# Mutating a minibinder against an AraC effector-binding domain

The target is an AraC effector-binding domain-containing protein from Eubacteriales.

Target sequence: MRDIFPLWNDFLGNGKGEMIQGRINTNYIGLYTDYDGDFTKPYSYLAGCETNGSGMPVFTVKKIRAGSYARFVTKDPENGLGEIWNVVWSMPLKRTYISDFEEYFPGKDGQPEEIHVYIGVEE

Starting minibinder: LKRRPRRKEVEYGGVPVSRIEIDDGGADDENELAAISIRIPAATEEEVDAFLAQMEAEEEDEELKGMSEEEKRLKARQRVPAMDSIEALKMLRQ

Predicted complex (target, then binder):
């Protein structure tokens, strides 16, 4: 069962994201990691934000893997996310399947207005 | 995250694409994500079947006309893994 919506609701619904005192920006990150293989095998998904080490016990702390990434950008969140994934599937990327992530940039109303997708790739 | 562009940004299929190096930083607390997590299982064939049935029941899927059943299932499989991003966006837009 894919429970991404409820996961984000839990992260945001009790003000947990606002409780993180060490946030270094206002962006949200969805991280894909701990792959058993490629996208067709199990993996972990993490809903969170960047910090400078001011963690709280309720949160797991995870480092984003250093390395090479292909970054895809859209400033049209309603249509652009699907376009990015179509491009990712059509490009001959040498994906590592170690860490991939999405970075959501909130606008004035708090809703995402820009999204970056980072796909881990070989050097 | 410390990001270093490696090459000029290009477009692929109308989408800006660039190569980015992310630096480790070296410190224990750098590049940390404070998060909650779940384990995502592989999509079962039943889930793919159900999603395909939903796609076919919706009138918006005119692109499904003319596809073989194998092509339709491949398309459904490709869409299932992307649902994570779509679900995240749906919540964050509330």
């Amino acid at each position: 069962m894919r429970d991404i919506f409820p996961l984000w609701n839990d992260f945001l619904g009790n003000g947990k994201g606002e409780m993180i005192q060490g946030r270094i920006n206002t962006n949200y990150i969805g991280l894909y990691t701990d792959y058993d293989g490629d996208f067709t095998k199990p993996y972990s998904y993490l809903a969170g934000c960047e910090t400078n080490g001011s963690g709280m016990p309720v949160f797991t702390v995870k480092k984003i893997r250093a390395g090479s990434y292909a970054r895809f950008v859209t400033k049209d969140p309603e249509n652009g996310l699907g376009e990015i994934w179509n491009v990712v599937w059509s490009m001959p990327l040498k994906r590592t399947y170690i860490s991939d992530f999405e970075e959501y940039f909130p606008g004035k109303d708090g809703q995402p207005e820009e999204i970056h997708v980072y796909i881990g790739v070989e050097e | 995250l410390k990001r270093r562009p490696r090459r000029k940004e290009v477009e692929y299929g109308g989408v800006p694409v660039s190569r980015i190096e992310i630096d480790d930083g070296g410190a224990d607390d750098e590049n940390e994500l404070a998060a909650i997590s779940i384990r995502i299982p592989a999509a079962t064939e039943e889930e793919v079947d159900a999603f395909l049935a939903q796609m076919e029941a919706e009138e918006e899927d005119e692109e499904l006309k003319g596809m073989s059943e194998e092509e339709k299932r491949l398309k459904a499989r490709q869409r299932v893994p992307a649902m994570d991003s779509i679900e995240a966006l749906k919540m964050l837009r509330q």

All structures and binding effects described here are computed and would need to be confirmed by experiment.

## 1. S18D, S37M, I40F and M91H

Binder strand residues S18, S37 and I40 respectively pair with target R71, touch target L46, and pack on target Y43 and Y45. Helical binder M91 rests on target F5, W8 and N9.

Predicted affinity falls, and the starting design remains the baseline. Binder D18 forms a salt bridge with target R71, and binder M37 and F40 reach additional residues, but binder H91 keeps only target F5. Lost helix packing may outweigh the additions.

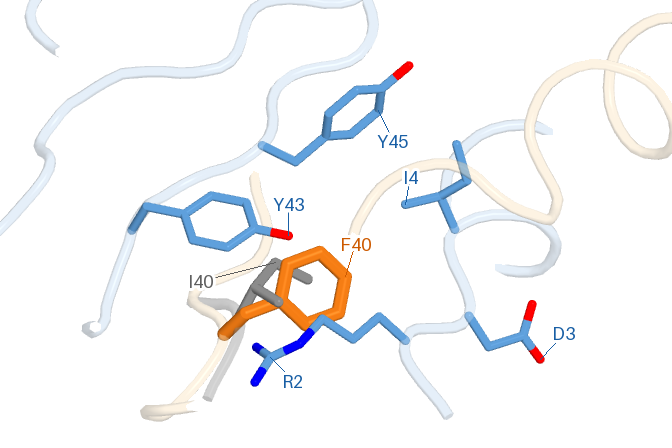
I40F near target R2, I4, Y43 and Y45, with the old side chain gray, the new one orange and target residues blue. Dashes in these pictures mark polar contacts in a single prediction; a bond that most other predictions lack is treated as absent in the text.

## 2. S18W and R19H

These strand neighbours start with binder S18 backbone-bonded to target R71 and binder R19 against target V121.

The variant comes out behind in the prediction. Binder W18 packs on target R71 and binder H19 shifts to target S68, while binder P16 loses its backbone bond to target V73. The bulky rings may disturb strand pairing.

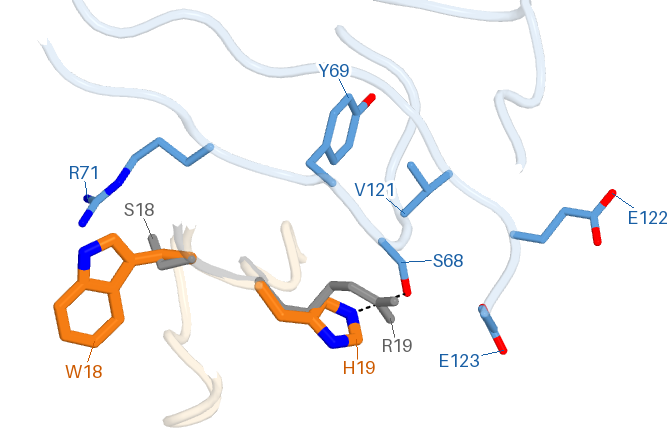
S18W and R19H near target S68, R71 and V121.

## 3. R19M and E30D

Binder R19 packs on target V121, and the binder's loop residue E30 only grazes target K63.

Predicted affinity is essentially unchanged, so the baseline stays. Binder M19 settles on target A70 instead, and binder D30 remains peripheral. Position 19 apparently does not need a positive charge.

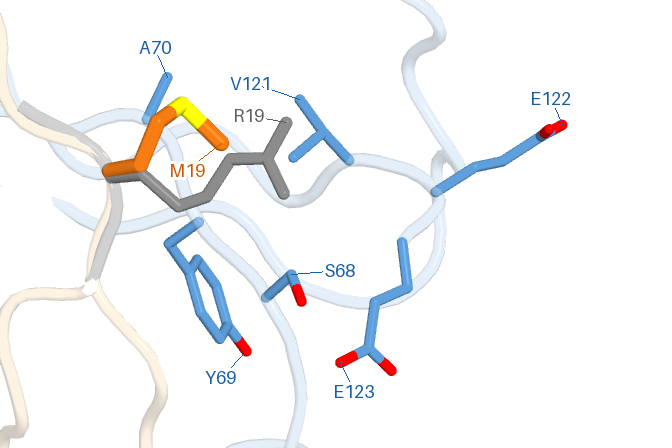
R19M near target S68, A70 and V121.

## 4. L1I, P16K, I38F and L92M

The binder's terminal L1 contacts target E50, I64 and F101, and its strand residues P16 and I38 pack on target V73 and on target D3 and L7, respectively. Helical binder L92 sits among target W8, L12, Y28, Y104 and P112.

This combination is expected to be a weaker binder. Binder I1 and F38 keep the old partners, but binder K16 stops packing on target V73 and binder M92 loses target Y28. A poorer fit in that largely aromatic pocket may contribute.

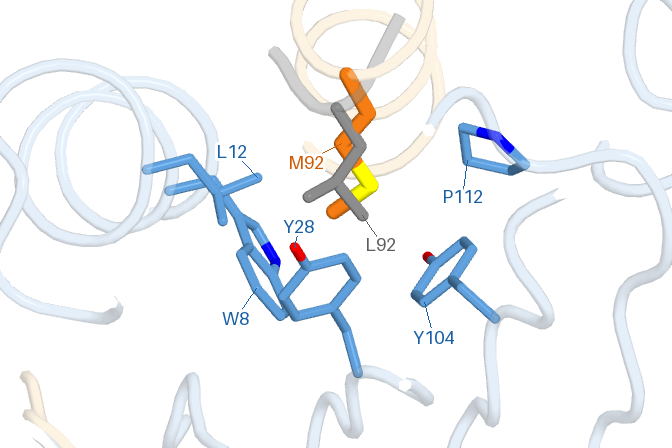
L92M among target W8, L12, Y28, Y104 and P112.

## 5. Y12N, A42L, R79K and L92H

Binder Y12, on a strand, covers target V87 and M91, and binder L92 fills the pocket by target W8. The binder's loop A42 and helical R79 lie at the fringe of the interface.

The result is a large predicted loss, with no reliable bound structure. Placing polar side chains at two hydrophobic contacts is a plausible cause, although neither mutation is tested alone.

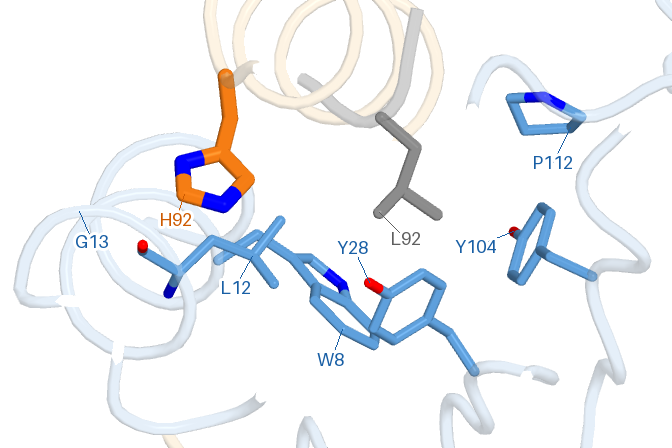
L92H laid onto the baseline pose, near target W8, Y28 and Y104.

## 6. Y12F, S18A, R39V and A42S

Binder Y12 packs on target V87 and M91, binder S18 pairs with target R71, and binder A42 is marginal. The binder's strand residue R39 forms a salt bridge with target D36, hydrogen-bonds to target S44 and the backbone of D34 and P42, and packs on target P42 and Y43.

Predicted affinity falls sharply, and the complex cannot be modelled with confidence. Valine can supply none of arginine's polar side-chain interactions, making R39V the likeliest cause.

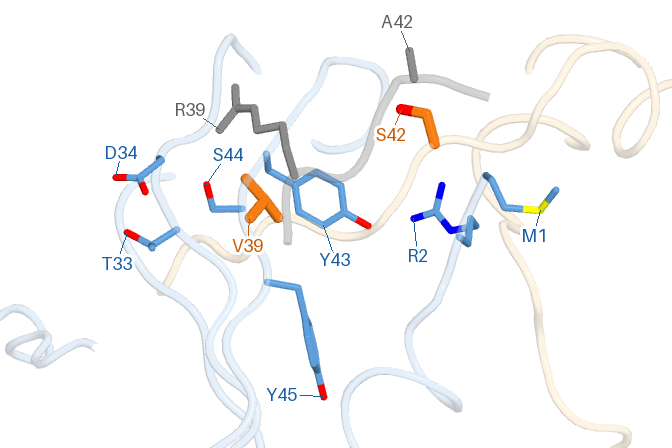
R39V and A42S laid onto the baseline pose, near target D34, Y43 and S44.

## 7. V17L and R39Y

On separate strands, binder V17 touches target F72 and binder R39 holds the polar network around target D36.

The pair comes out far behind in the prediction, again without a trustworthy pose. Tyrosine is large and can hydrogen-bond, but lacks arginine's charge and multiple donors. Size alone probably cannot serve here, though V17L may share responsibility.

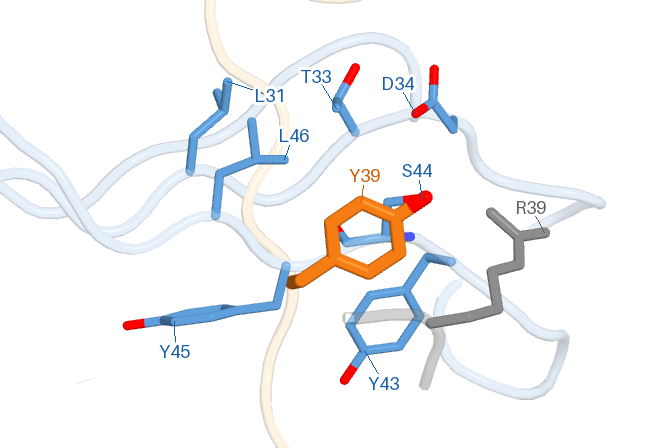
R39Y laid onto the baseline pose, near target D34, Y43 and S44.

## 8. R19K and A35P

Binder R19 rests on target V121. Binder A35, in mid-strand, packs on target L46 and pairs with the backbone of target T60.

These mutations are expected to reduce affinity severely, and no dependable pose emerges. Proline lacks an amide hydrogen and restricts the backbone, so it probably breaks the pairing. R19K is the milder change.

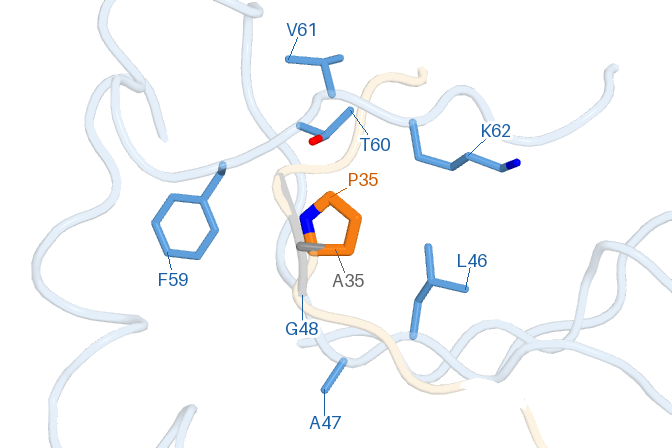
A35P near target L46 and T60.

## 9. V17A, D23Q, S37D and I38F

The binder's strand residues V17, S37 and I38 touch target F72, L46, and D3 with L7, respectively. Binder D23, in a loop, skims target A66.

A predicted loss follows. Binder F38 trades target D3 for M1 and R2, binder D37 puts a charge against hydrophobic target L46, and binder Y12 loses target V87. Both variants containing I38F have fallen behind, but neither isolates it.

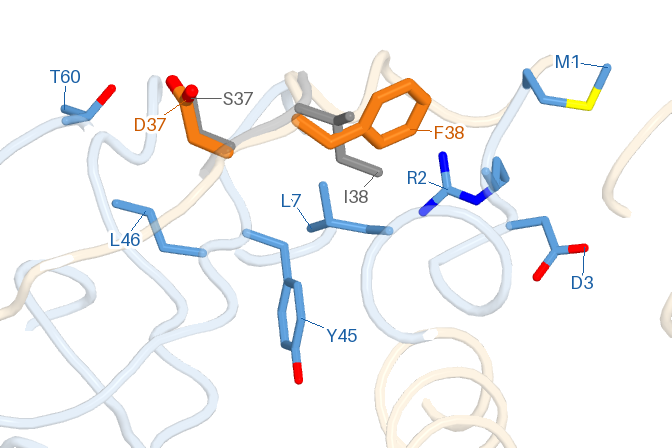
I38F and S37D near target M1, R2, L7 and L46.

## 10. I20V and S85F

Binder I20 pairs with target Y69 and packs on target R71 and Y118. Helical binder S85 hydrogen-bonds to target Y32, W85 and E102 and touches target L81.

The prediction is level with the baseline, which is retained. Binder V20 keeps the same partners, while binder F85 merely brushes target I4 and Y104. The serine's hydrogen bonds seem dispensable, unless new binder contacts with target R2 compensate.

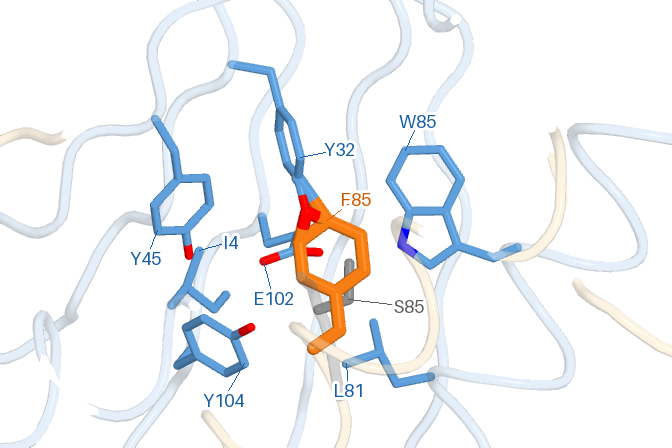
S85F near target Y32, W85, E102 and Y104.

## 11. E32A and R39Q

Binder E32 pairs with target T51 and packs on target V61. Further along this strand, binder R39 bridges to target D36.

The variant is expected to be a weaker binder, and it adopts a different pose. Binder A32 has no consistent partner, and binder Q39 moves to target C49, T51 and F59. Every variant lacking the arginine has lost the original pose, suggesting that it fixes the strand's register.

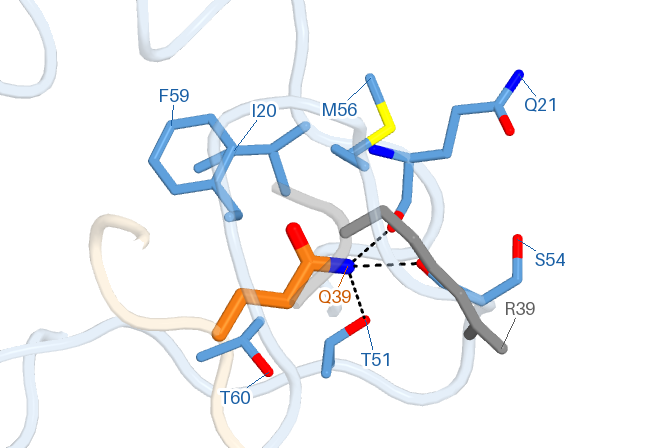
R39Q near target T51, S54 and F59, with the old binder laid onto the new pose.

## 12. A34W and P41L

Binder A34 pairs with target C49 and touches target F59, while the binder's loop residue P41 lies loosely by target M1, R2 and P42.

Predicted affinity drops. Binder W34 spreads over target I20, T51, G53 to G55, F59 and V61, and binder L41 stays marginal. However, binder N31 loses its backbone bond to target I64, so the large ring may gain contact at the expense of nearby pairing.

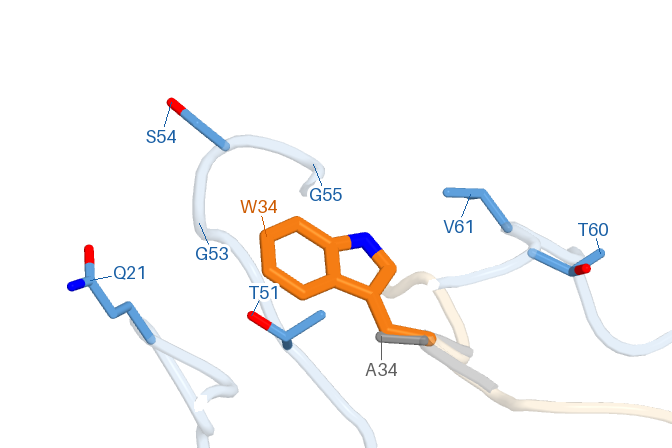
A34W near target T51, G53, S54, G55 and V61.

## 13. P41D, A82Y, K90I and L92V

Binder P41 is peripheral. On the binder's helix, A82 touches target W85, K90 touches target F5, and L92 occupies the pocket by target W8.

The set comes out behind in the prediction. Binder D41 bonds through its backbone to target R2 and binder Y82 adds target Y32, but binder I90 switches to target E78 and binder V92 has no stable contact. Valine, shorter and less suited to helices, probably cannot anchor this segment.

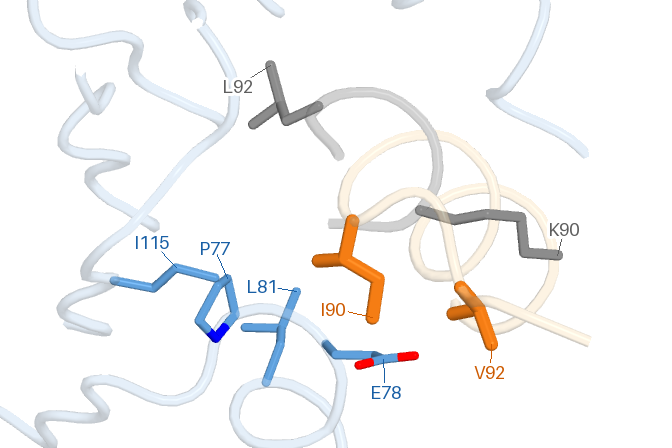
L92V and K90I near target P77, E78, L81 and I115, with the old binder laid onto the new pose.

## 14. L33A, I40P, E87F and R93K

On the binder's strand, L33 packs on target I29, L31, G48 and C49, and I40 pairs with target Y43 and packs on Y43 and Y45. On its helix, E87 touches target I4 and R93 bonds through its backbone to target Q111.

Together these are expected to reduce affinity. Binder A33 loses its packing, and binder P40 loses both packing and pairing. Binder F87 reaches target F5 and binder K93 forms a salt bridge with target E78, evidently too little to offset the strand's losses.

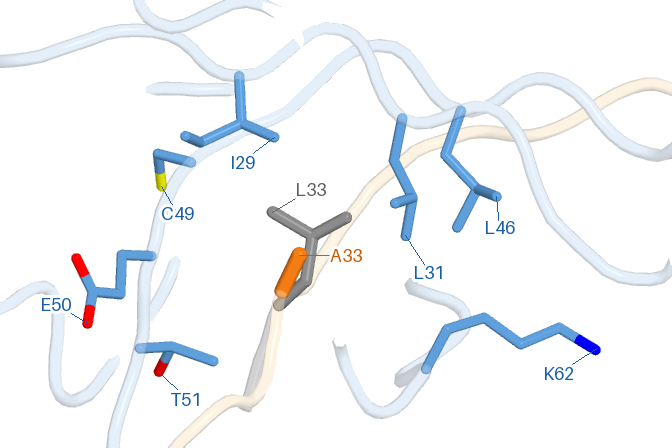
L33A near target I29, L31, C49 and K62.

## 15. E32L and I36V

Binder E32 pairs with target T51 and touches target V61. On the same strand, binder I36 pairs with target A47 and packs on target L7, D10 and F11.

Predicted affinity rises, and both mutations enter the baseline. Binder L32 packs on target T51, V61 and K63, while binder V36 exchanges target D10 for F59. Both keep their backbone bonds. Leucine plausibly covers this patch better than charged glutamate, though the two effects cannot be separated.

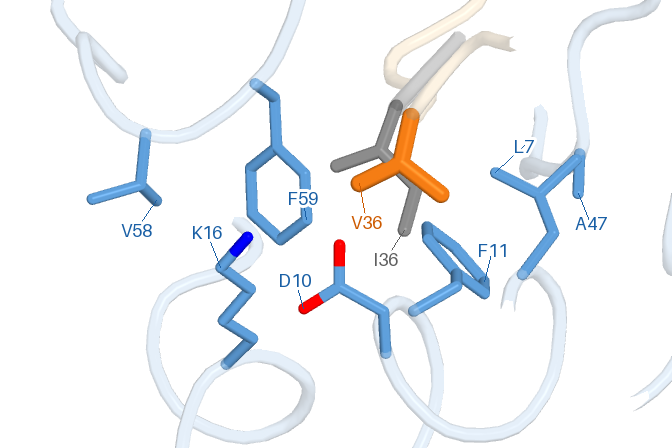
I36V near target L7, D10, F11 and F59.

## 16. R19M, I40M, S85A and M91Y

In the new baseline, binder R19 touches target V121 and binder I40 packs on target Y43 and Y45. Binder S85 now contacts target W8 and Y45, and binder M91 touches only target F5.

This is a predicted gain, and all four mutations are carried forward. Binder Y91 covers target F5, W8, N9 and L12 and hydrogen-bonds to N9. Binder M40 adds target R2 and I4, binder A85 packs on target L81, and binder M19 touches target A70. Broader packing may explain the gain, although F40 reached the same partners in a variant that fell behind.

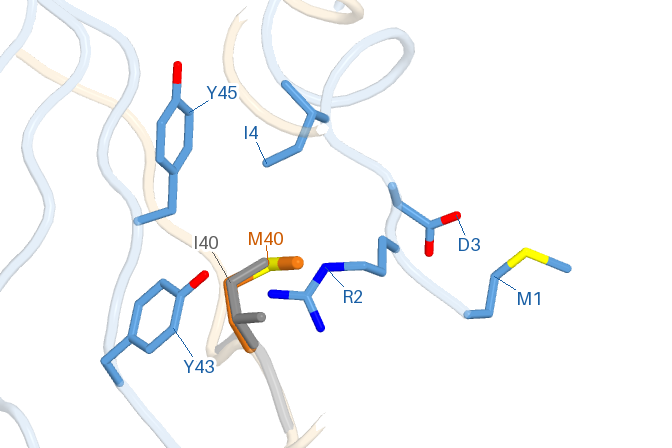
I40M near target R2, I4, Y43 and Y45.

## 17. L33I and R93H

Binder L33 packs on target I29, L31, G48, C49 and I64, and binder R93 makes its backbone bond to target Q111.

The pair is expected to bind more weakly, so the baseline stands. Binder I33 loses target L31 and gains E50, while binder H93 trades target Q111 for Y28 and G110. Isoleucine branches nearer the backbone and, like alanine earlier, may fail to reach deeply enough.

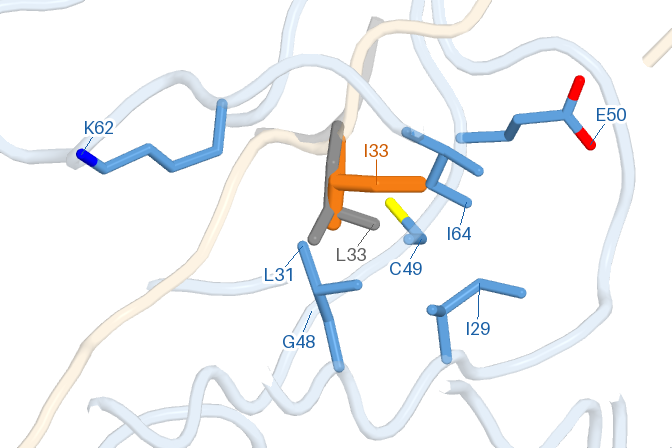
L33I near target I29, L31, E50 and I64.

## 18. P16A and R93L

Binder P16 pairs with and packs on target V73, while binder R93 bonds to target Q111.

The prediction shows no clear change, and neither mutation is kept. Binder A16 loses its packing and binder L93 gains target E78, but both retain their backbone bonds. These positions appear to rely mainly on the main chain.

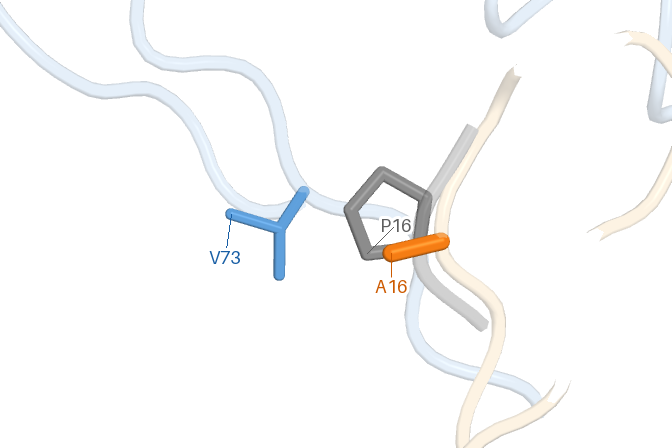
P16A beside target V73.

## 19. G13Y, I22L, M40S and E87F

The binder's loop G13 grazes target V87, and its strand residue I22 packs on target A66, Y69, F101 and Y118. Binder M40 covers target R2, I4, Y43 and Y45, and binder E87 touches target I4.

Predicted affinity falls steeply, leaving the baseline in place. Binder L22 packs only on target I64 and Y69, binder S40 keeps just its backbone bond, and binder Y13 and F87 make little contact. Losing packing on both strands is the likely cause.

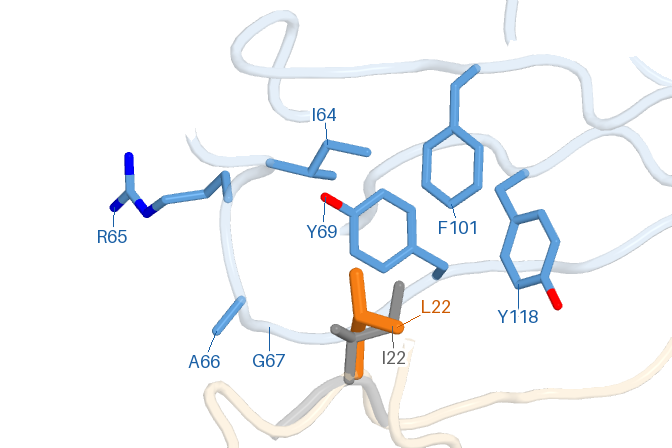
I22L near target I64, Y69, F101 and Y118.

## What the predictions favor

The best design comes from round 16 and carries R19M, E32L, I36V, I40M, S85A and M91Y. It has a confidently modelled interface and is expected to be a much stronger binder than the start.

Final sequence: LKRRPRRKEVEYGGVPVSMIEIDDGGADDENLLAAVSIRMPAATEEEVDAFLAQMEAEEEDEELKGMSEEEKRLKARQRVPAMDAIEALKYLRQ

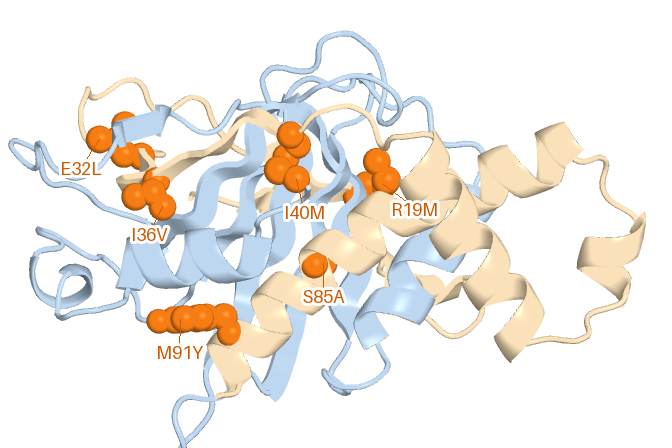
The final complex, with the target pale blue, the binder pale orange and the mutated side chains as orange spheres.

The predictions favor two binder strands that pair with the target's backbone, plus a helix lying against target F5 and W8. Because the mutations came in groups, individual preferences remain inferences.

Along binder positions 32 to 40, the strongest pattern is arginine at 39, facing target D36. Leucine suits 32 and 33, the latter reaching target L31. Small residues suit 34 and 35, valine fits 36, and methionine at 40 covers target Y43 and Y45. On the other strand, isoleucine at binder position 22 reaches target F101 and Y118. The binder's helix does best with tyrosine at 91 and leucine at 92, the latter among target W8, Y28 and Y104. Binder positions 16, 19, 20, 85 and 93 tolerate some substitution.

The predictions discourage replacing binder R39 or L92, putting proline at 35 or 40, shrinking 33 or 40, and adding bulky rings at 18, 34 or 38. Extra contacts appear to help only when the existing pairing and anchors survive.